# Fitting a minibinder to a putative ribonucleotide reductase

This site on a putative ribonucleotide reductase mixes greasy side chains with positive charges and exposed backbone. A binder has to cover the nonpolar surface without leaving polar groups stripped of both water and hydrogen-bond partners.

Target sequence: MKVIYDSKTGNVERFVKKLPFPCFSVKEVDRLDEPFILITFTTGMGQCPDTSLNFLEVNGEHLKGVISSGNRVWGRMFGAAADIISAEYNAPVLYKFELSGDSHDVDMVIKEVNNIVKMG

Starting minibinder, 93 residues: PPLSPKEAEEVMLEFGRVVAENADYVRKNQDEIVARMARYMSPEDADAVLSFGIQLAERDAEKIVRDVKEELDEAELAQLVEHTKIAIRVLQQ

Co-folded model of the target and the binder:
Amino acid sequence: MKVIYDSKTGNVERFVKKLPFPCFSVKEVDRLDEPFILITFTTGMGQCPDTSLNFLEVNGEHLKGVISSGNRVWGRMFGAAADIISAEYNAPVLYKFELSGDSHDVDMVIKEVNNIVKMG
Amino acid sequence: PPLSPKEAEEVMLEFGRVVAENADYVRKNQDEIVARMARYMSPEDADAVLSFGIQLAERDAEKIVRDVKEELDEAELAQLVEHTKIAIRVLQQ
């Protein structure tokens, strides 16, 4: 299972560096013909970044799950990028974490990635 | 005109104070406040901005403002400040 990430201000980049498996930026991958999970961020007060949407326009049929960074101050819009992507591509929202995440968030994402591999 | 980071900070901190001063009203009337704000912005933005104000009032406002200023680009921050000014006006009527 490939893990692809998108990052603007470094939050997601810092998070994925804590994971025990390799993660590849949307900037490094043009076409991916195998199953993947996307870890992205939420822009503004609850929008999906264009860079993630552009990547998914090409690769979205292989998307198996989505995770988003966000900020809890936005309430229901926390991590809304994952919800937008989930609705458009019929992939489950696996997790949402705040900013660059903590060790609990890392443990939960590892668990979710392992779970989706079992389903596949 | 360009929005300075200090001007943006002052507006956001003021919003937290206004929400704190009206805490009982805000708690009891969130849907109505969102509806009044939604005349000037999307309902989703109104809901997010009111949540932001509540968090400023209840948590470490200076840390929240610092985090938001790092997360948003200039255009996003300008939009948030405009929406925040609207929210302040709504709460003071």
């Amino acid at each position: 299972m490939k893990v692809i990430y998108d990052s603007k201000t470094g939050n997601v980049e810092r998070f994925v560096k804590k994971l025990p498996f390799p993660c590849f930026s949307v900037k490094e991958v043009d076409r991916l013909d195998e199953p993947f999970i996307l870890i992205t961020f939420t822009t503004g007060m609850g929008q999906c970044p264009d860079t993630s949407l552009n990547f998914l326009e090409v690769n979205g049929e292989h998307l198996k799950g989505v995770i988003s960074s966000g900020n809890r101050v936005w309430g229901r819009m926390f991590g809304a990028a994952a919800d937008i992507i989930s609705a458009e591509y019929n992939a489950p929202v696996l997790y949402k974490f705040e900013l660059s995440g903590d060790s609990h968030d890392v443990d939960m994402v590892i668990k979710e990635v392992n779970n989706i591999v079992k389903m596949g | 005109p360009p929005l300075s980071p200090k001007e943006a900070e002052e507006v956001m901190l003021e919003f937290g104070r206004v929400v704190a001063e009206n805490a009982d009203y805000v708690r009891k009337n969130q849907d109505e406040i969102v509806a009044r704000m939604a005349r000037y912005m999307s309902p989703e933005d109104a809901d997010a901005v009111l949540s932001f104000g509540i968090q400023l009032a209840e948590r470490d406002a200076e840390k929240i403002v610092r985090d938001v200023k790092e997360e948003l680009d200039e255009a996003e921050l300008a939009q948030l400040v405009e929406h925040t000014k609207i929210a302040i006006r709504v709460l003071q009527q």

All structures and binding effects here are computed rather than measured, so they may be mistaken. Each variant is built on and compared with the working design, the best one so far.

## Phe52→Trp and Glu70→Ser

Problem: Are Phe52→Trp and Glu70→Ser together harmful or helpful to the complex?

Solution: Harmful, by prediction, so the pair is dropped. Binder Phe52, in helix 2, rests against target Val73 and Trp74. Tryptophan keeps the backbone hydrogen bond to Val73 but loses the packing against it, while binder position 70 only grazes target Thr9 either way. The larger ring may fit poorly, though neither change is tested alone.

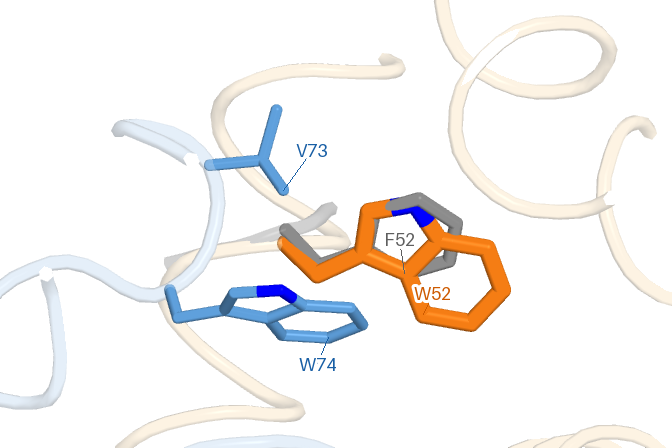
Phe52→Trp beside target Val73 and Trp74, with the old side chain gray, the new one orange and target residues blue. Each close-up shows one of several predicted models, with close polar atoms joined by dashes; a bond that most other predictions lack is treated as absent in the text.

## Glu71→Val

Problem: What verdict does Glu71→Val earn for binding the target?

Solution: Unfavourable; predicted binding goes down, and glutamate stays. From helix 3, binder Glu71 hydrogen-bonds to target Asn71 and lies against it and Leu99. Valine, short and nonpolar, only brushes the target, probably lacking the reach and polarity needed. The salt bridge from binder Asp47 to target Arg76 also disappears.

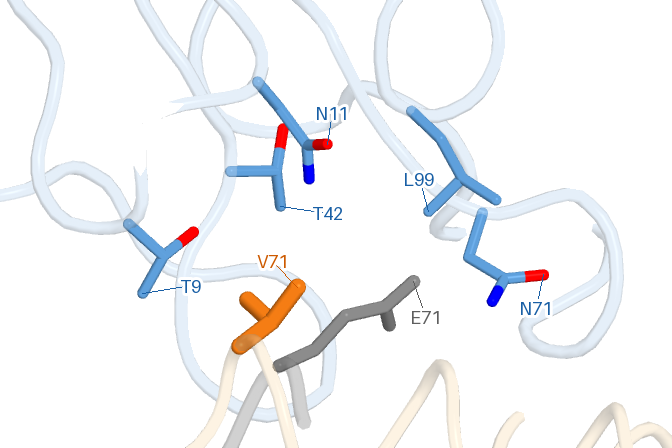
Glu71→Val with target Thr9, Asn11, Thr42, Asn71 and Leu99.

## Phe52→Asn

Problem: Does binding survive Phe52→Asn intact?

Solution: No, it is predicted to weaken, and phenylalanine stays. Asparagine preserves the backbone bond to target Val73 and contact with Trp74 but no longer packs against Val73. A new hydrogen bond from binder Glu71 to target Trp74 apparently cannot replace the fit of the phenyl ring.

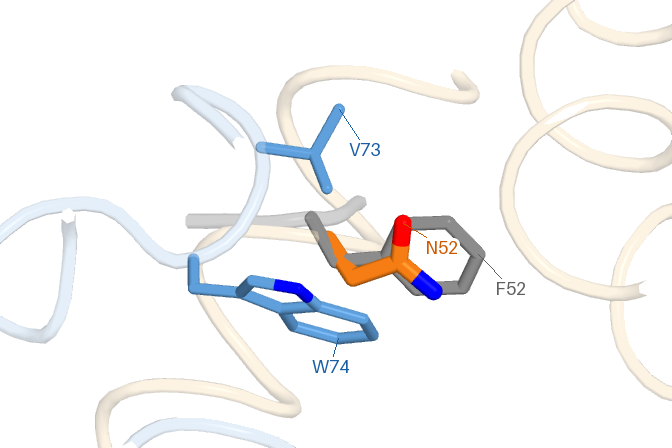
Phe52→Asn with target Val73 and Trp74.

## Asp47→Asn and Glu76→Lys

Problem: What do Asp47→Asn and Glu76→Lys do to affinity?

Solution: They lower predicted affinity sharply and are discarded. Binder Asp47 pairs with target Arg76, while binder Glu76, in helix 4, pairs with target Lys8 and hydrogen-bonds to the Gly44 backbone. The variant cannot be placed reliably on the target. Removing one negative charge and reversing another plausibly suits these basic partners badly.

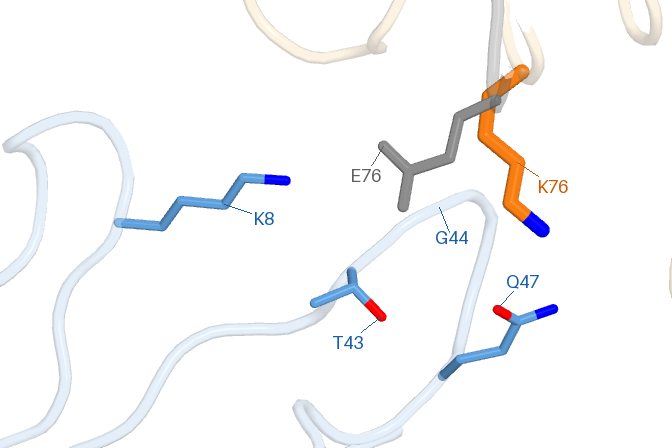
Glu76→Lys with target Lys8, Thr43, Gly44 and Gln47.

## Gln55→His and Leu72→Met

Problem: Is Gln55→His with Leu72→Met favourable or unfavourable for binding?

Solution: Favourable in the model, and both enter the working design. Histidine touches target Val73 just as glutamine does. In a binder loop, Met72 keeps leucine's contact with target Gly44 and also reaches Trp74. The longer, flexible side chain may explain the gain, but its share cannot be separated from histidine's.

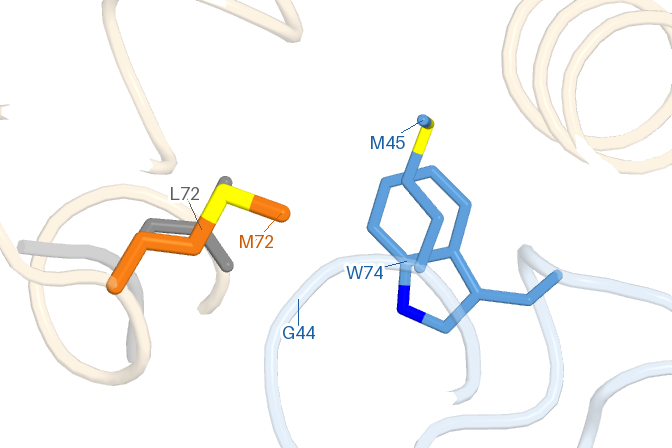
Leu72→Met with target Gly44, Met45 and Trp74.

## Asp45→Asn and His55→Ser

Problem: Do Asp45→Asn and His55→Ser harm or help the complex?

Solution: They are predicted to harm it greatly, and neither is kept. Binder Asp45 sits against target Met45, and binder His55 against target Val73; after the changes, no dependable bound arrangement emerges. The lost charge, serine's shorter reach or both could be responsible.

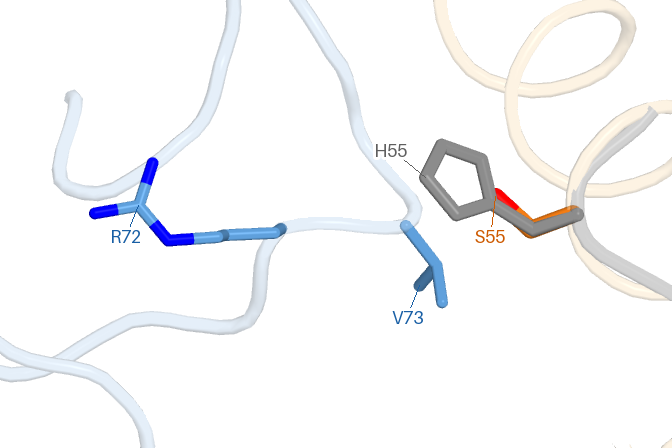
His55→Ser, laid onto the working design's pose, with target Arg72 and Val73.

## Glu76→Gln

Problem: What is the verdict on Glu76→Gln?

Solution: Neutral; computed binding is flat, so glutamate remains. In the working design, binder Glu76 hydrogen-bonds to the backbone of target Gly44. Glutamine bonds to target Thr43 instead and still lies against Gly44, suggesting that a negative charge is dispensable here.

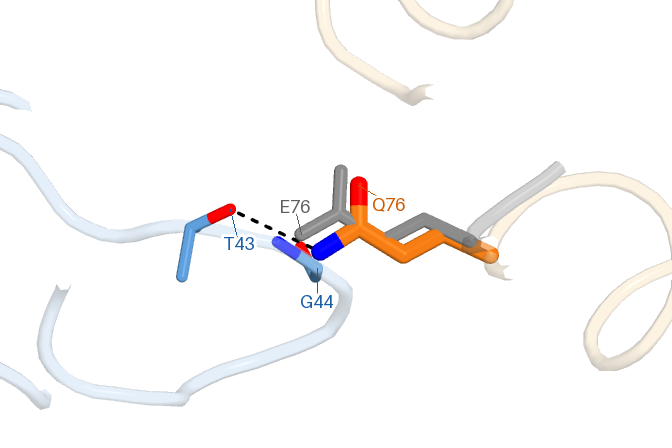
Glu76→Gln with target Thr43 and Gly44.

## Phe52→Tyr and Met72→Ile

Problem: Does binding come through Phe52→Tyr and Met72→Ile intact?

Solution: No, modelled binding weakens, and the pair is set aside. Tyrosine retains phenylalanine's contacts, but the branched isoleucine touches target Gly44 without reaching Trp74. Binder Ser51 also loses its packing against Trp74, while binder Ala48 gains target Met45. Poorer coverage of Trp74 is a plausible cause, though either change could contribute.

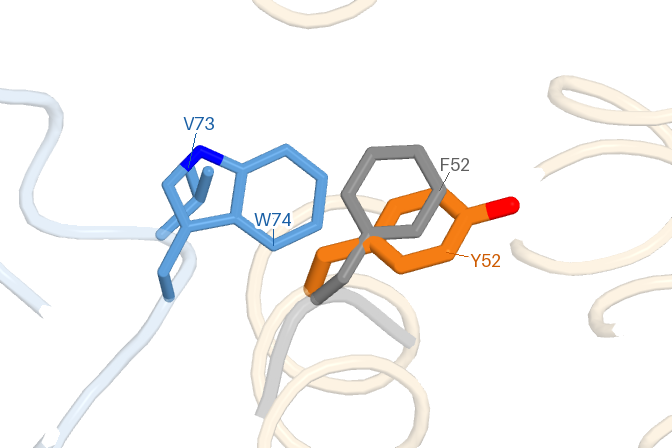
Phe52→Tyr with target Val73 and Trp74.

## Ala48→Leu and Gln79→Asn

Problem: How do Ala48→Leu and Gln79→Asn affect affinity?

Solution: Expected affinity falls steeply, and both are dropped. Binder Ala48 nestles against target Trp74 and Met77, whereas binder Gln79 only skims target Met45. The variant has no trustworthy placement. Leucine may crowd a space suited to a methyl group, but that change is not isolated.

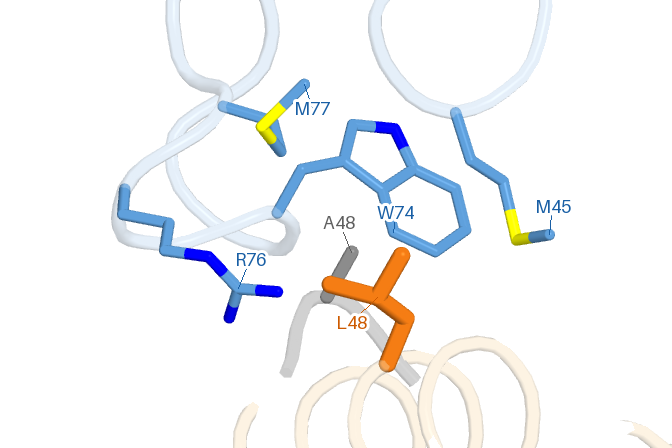
Ala48→Leu with target Met45, Trp74, Arg76 and Met77.

## Glu71→Leu and Met72→Glu

Problem: Are Glu71→Leu and Met72→Glu favourable or unfavourable?

Solution: Strongly unfavourable by prediction, so neither carries forward. Binder Glu71 hydrogen-bonds to target Asn71, and binder Met72 covers target Gly44 and Trp74. Where the variant sits is uncertain, but leucine's side chain cannot make that bond, and glutamate puts a charge at a nonpolar contact. Both may be mismatched.

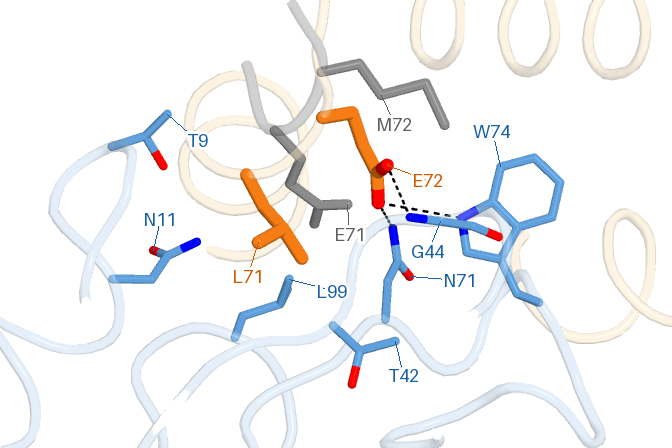
Glu71→Leu and Met72→Glu with target residues including Gly44, Asn71, Trp74 and Leu99.

## Leu80→Phe

Problem: Is Leu80→Phe harmful or helpful to the complex?

Solution: Harmful in the model, so leucine stays. Either side chain meets target Met45 and Trp74 from helix 4. With phenylalanine, however, binder Ala48 trades target Met77 for Met45, and binder Glu76 stops packing against target Gly44. The bulkier ring seems to unsettle neighbouring contacts.

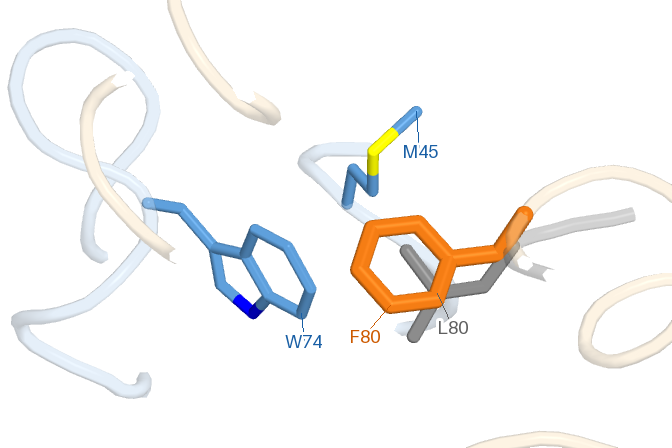
Leu80→Phe with target Met45 and Trp74.

## His83→Ser

Problem: What verdict would you give His83→Ser?

Solution: Neutral; predicted binding is level, and histidine is retained. Both residues make only glancing contact with target Met45 from helix 4, so removing the ring probably costs little.

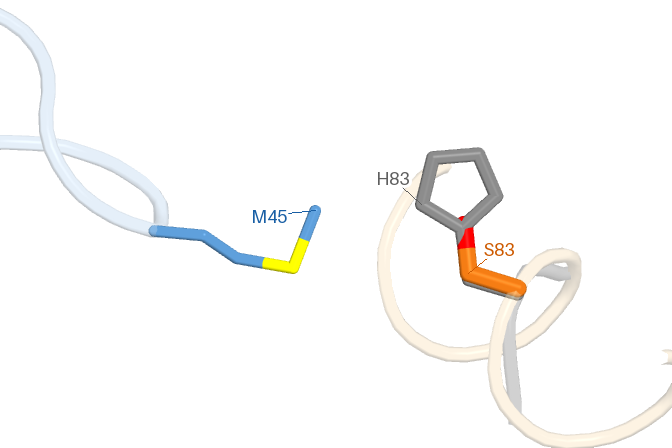
His83→Ser with target Met45.

## Asp67→Asn

Problem: Is binding intact after Asp67→Asn?

Solution: Yes, it is predicted to be about the same, and the working design stands. Acid and amide alike sit in helix 3 at the fringe of target Asn71 and Leu99, where the charge appears to contribute little.

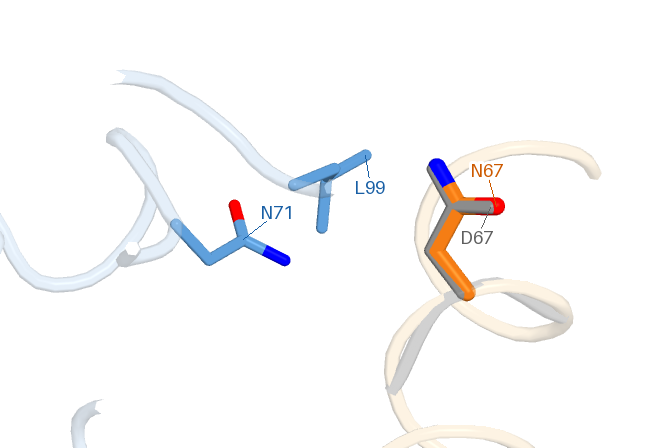
Asp67→Asn with target Asn71 and Leu99.

## Glu76→Asp

Problem: What does Glu76→Asp do to affinity?

Solution: Nothing meaningful; computed affinity holds steady, and glutamate stays. The shorter acid loses the hydrogen bond to the backbone of target Gly44 but remains nestled against that residue. As with glutamine, this particular bond seems expendable.

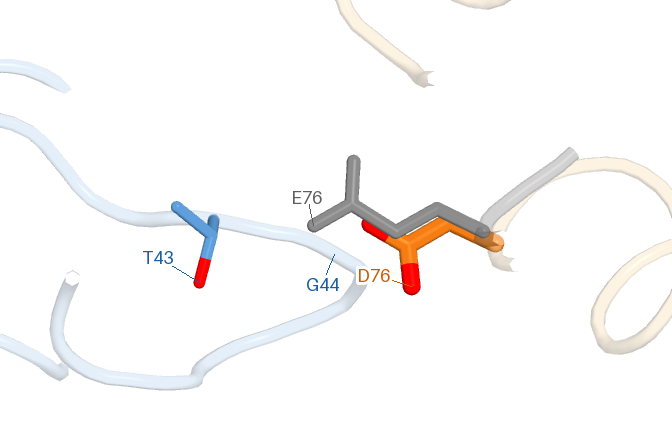
Glu76→Asp with target Thr43 and Gly44.

## Asp24→Glu

Problem: Is Asp24→Glu favourable or unfavourable for binding?

Solution: Neither; it looks neutral in the model and is not adopted. Binder position 24, in helix 1, makes no lasting target contact with either acid, so the extra length presumably goes unused.

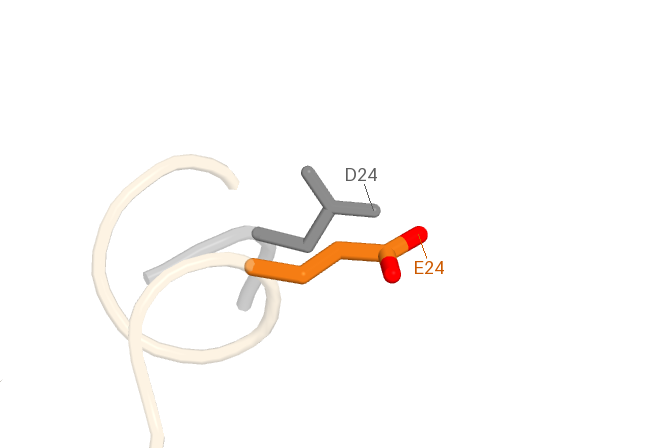
Asp24→Glu, with no target residue near enough to draw.

## Glu44→Asp

Problem: Does Glu44→Asp harm or help the complex?

Solution: It is predicted to help, and it joins the working design. Binder Glu44, in helix 2, leans on target Met77. Aspartate keeps that contact and adds a salt bridge to target Arg76. Since the charge is unchanged, the gain likely comes from where the shorter side chain holds its carboxylate.

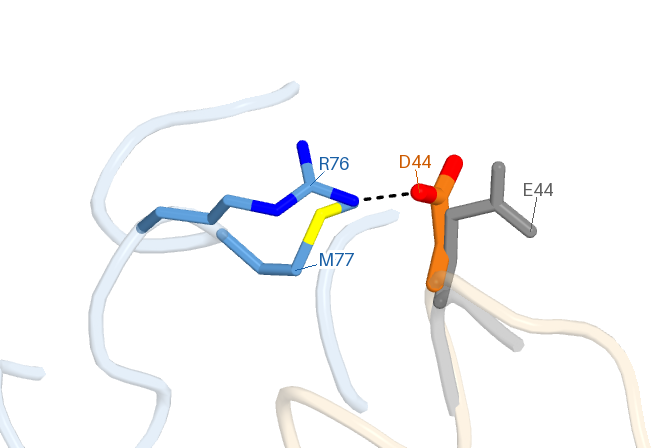
Glu44→Asp with target Arg76 and Met77.

## His83→Phe

Problem: What verdict does His83→Phe receive?

Solution: Neutral; expected binding is flat, and histidine stays. In the current working design, binder His83 rests against target Met45, and phenylalanine does the same. A greasier ring apparently adds nothing useful.

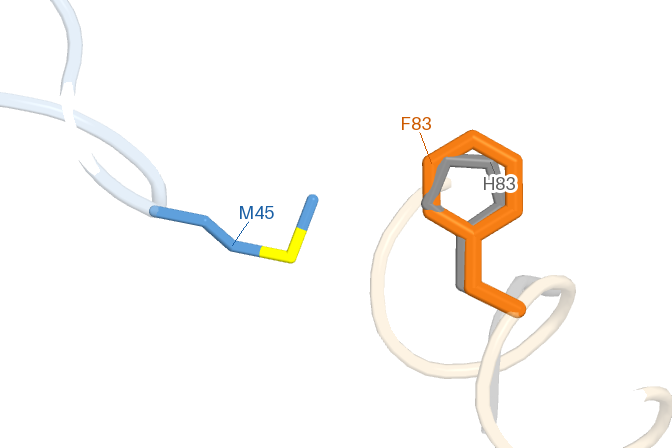
His83→Phe with target Met45.

## What the target wants from a binder

The best design carries Glu44→Asp, Gln55→His and Leu72→Met. It is predicted to bind far better than the start, with a confidently modelled interface.

Final sequence: PPLSPKEAEEVMLEFGRVVAENADYVRKNQDEIVARMARYMSPDDADAVLSFGIHLAERDAEKIVRDVKEEMDEAELAQLVEHTKIAIRVLQQ

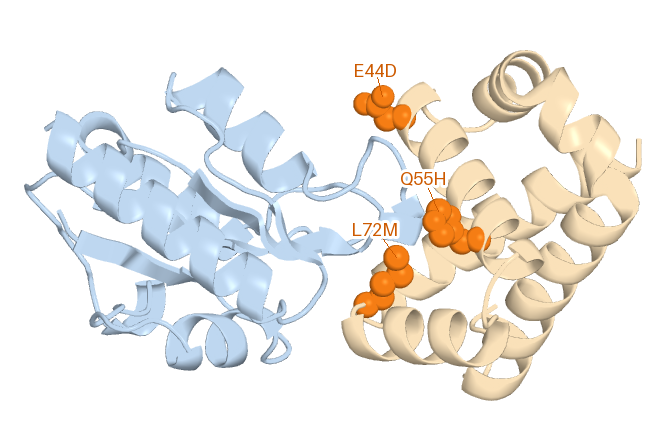
The whole final complex, with the target pale blue, the binder pale orange and side chains that differ from the start as orange spheres.

The predictions favour close, largely nonpolar packing around target Val73, Trp74 and Met45. The binder supplies it with phenylalanine at 52 and leucine at 80, supported by the untested Val49, Ile64 and Val68. Paired changes also point to a small residue at 48, and to histidine at 55 together with flexible methionine at 72.

Around that core, they favour well-placed polar groups: binder Asp44 and Asp47 facing target Arg76, and binder Glu71 reaching target Asn71. Binder Ser51, never varied, bonds to the target backbone at Val73 and Gly75. Binder position 76 accepts either acid or glutamine, while 24, 67 and 83 tolerate the changes tried.

The predictions argue against replacing binder Phe52, enlarging Leu80 or making position 71 nonpolar. Bulk at 48, an acid at 72, lysine at 76, serine at 55 and loss of charge at 45 or 47 also deserve caution, since each belongs to a pair with a large predicted loss of binding.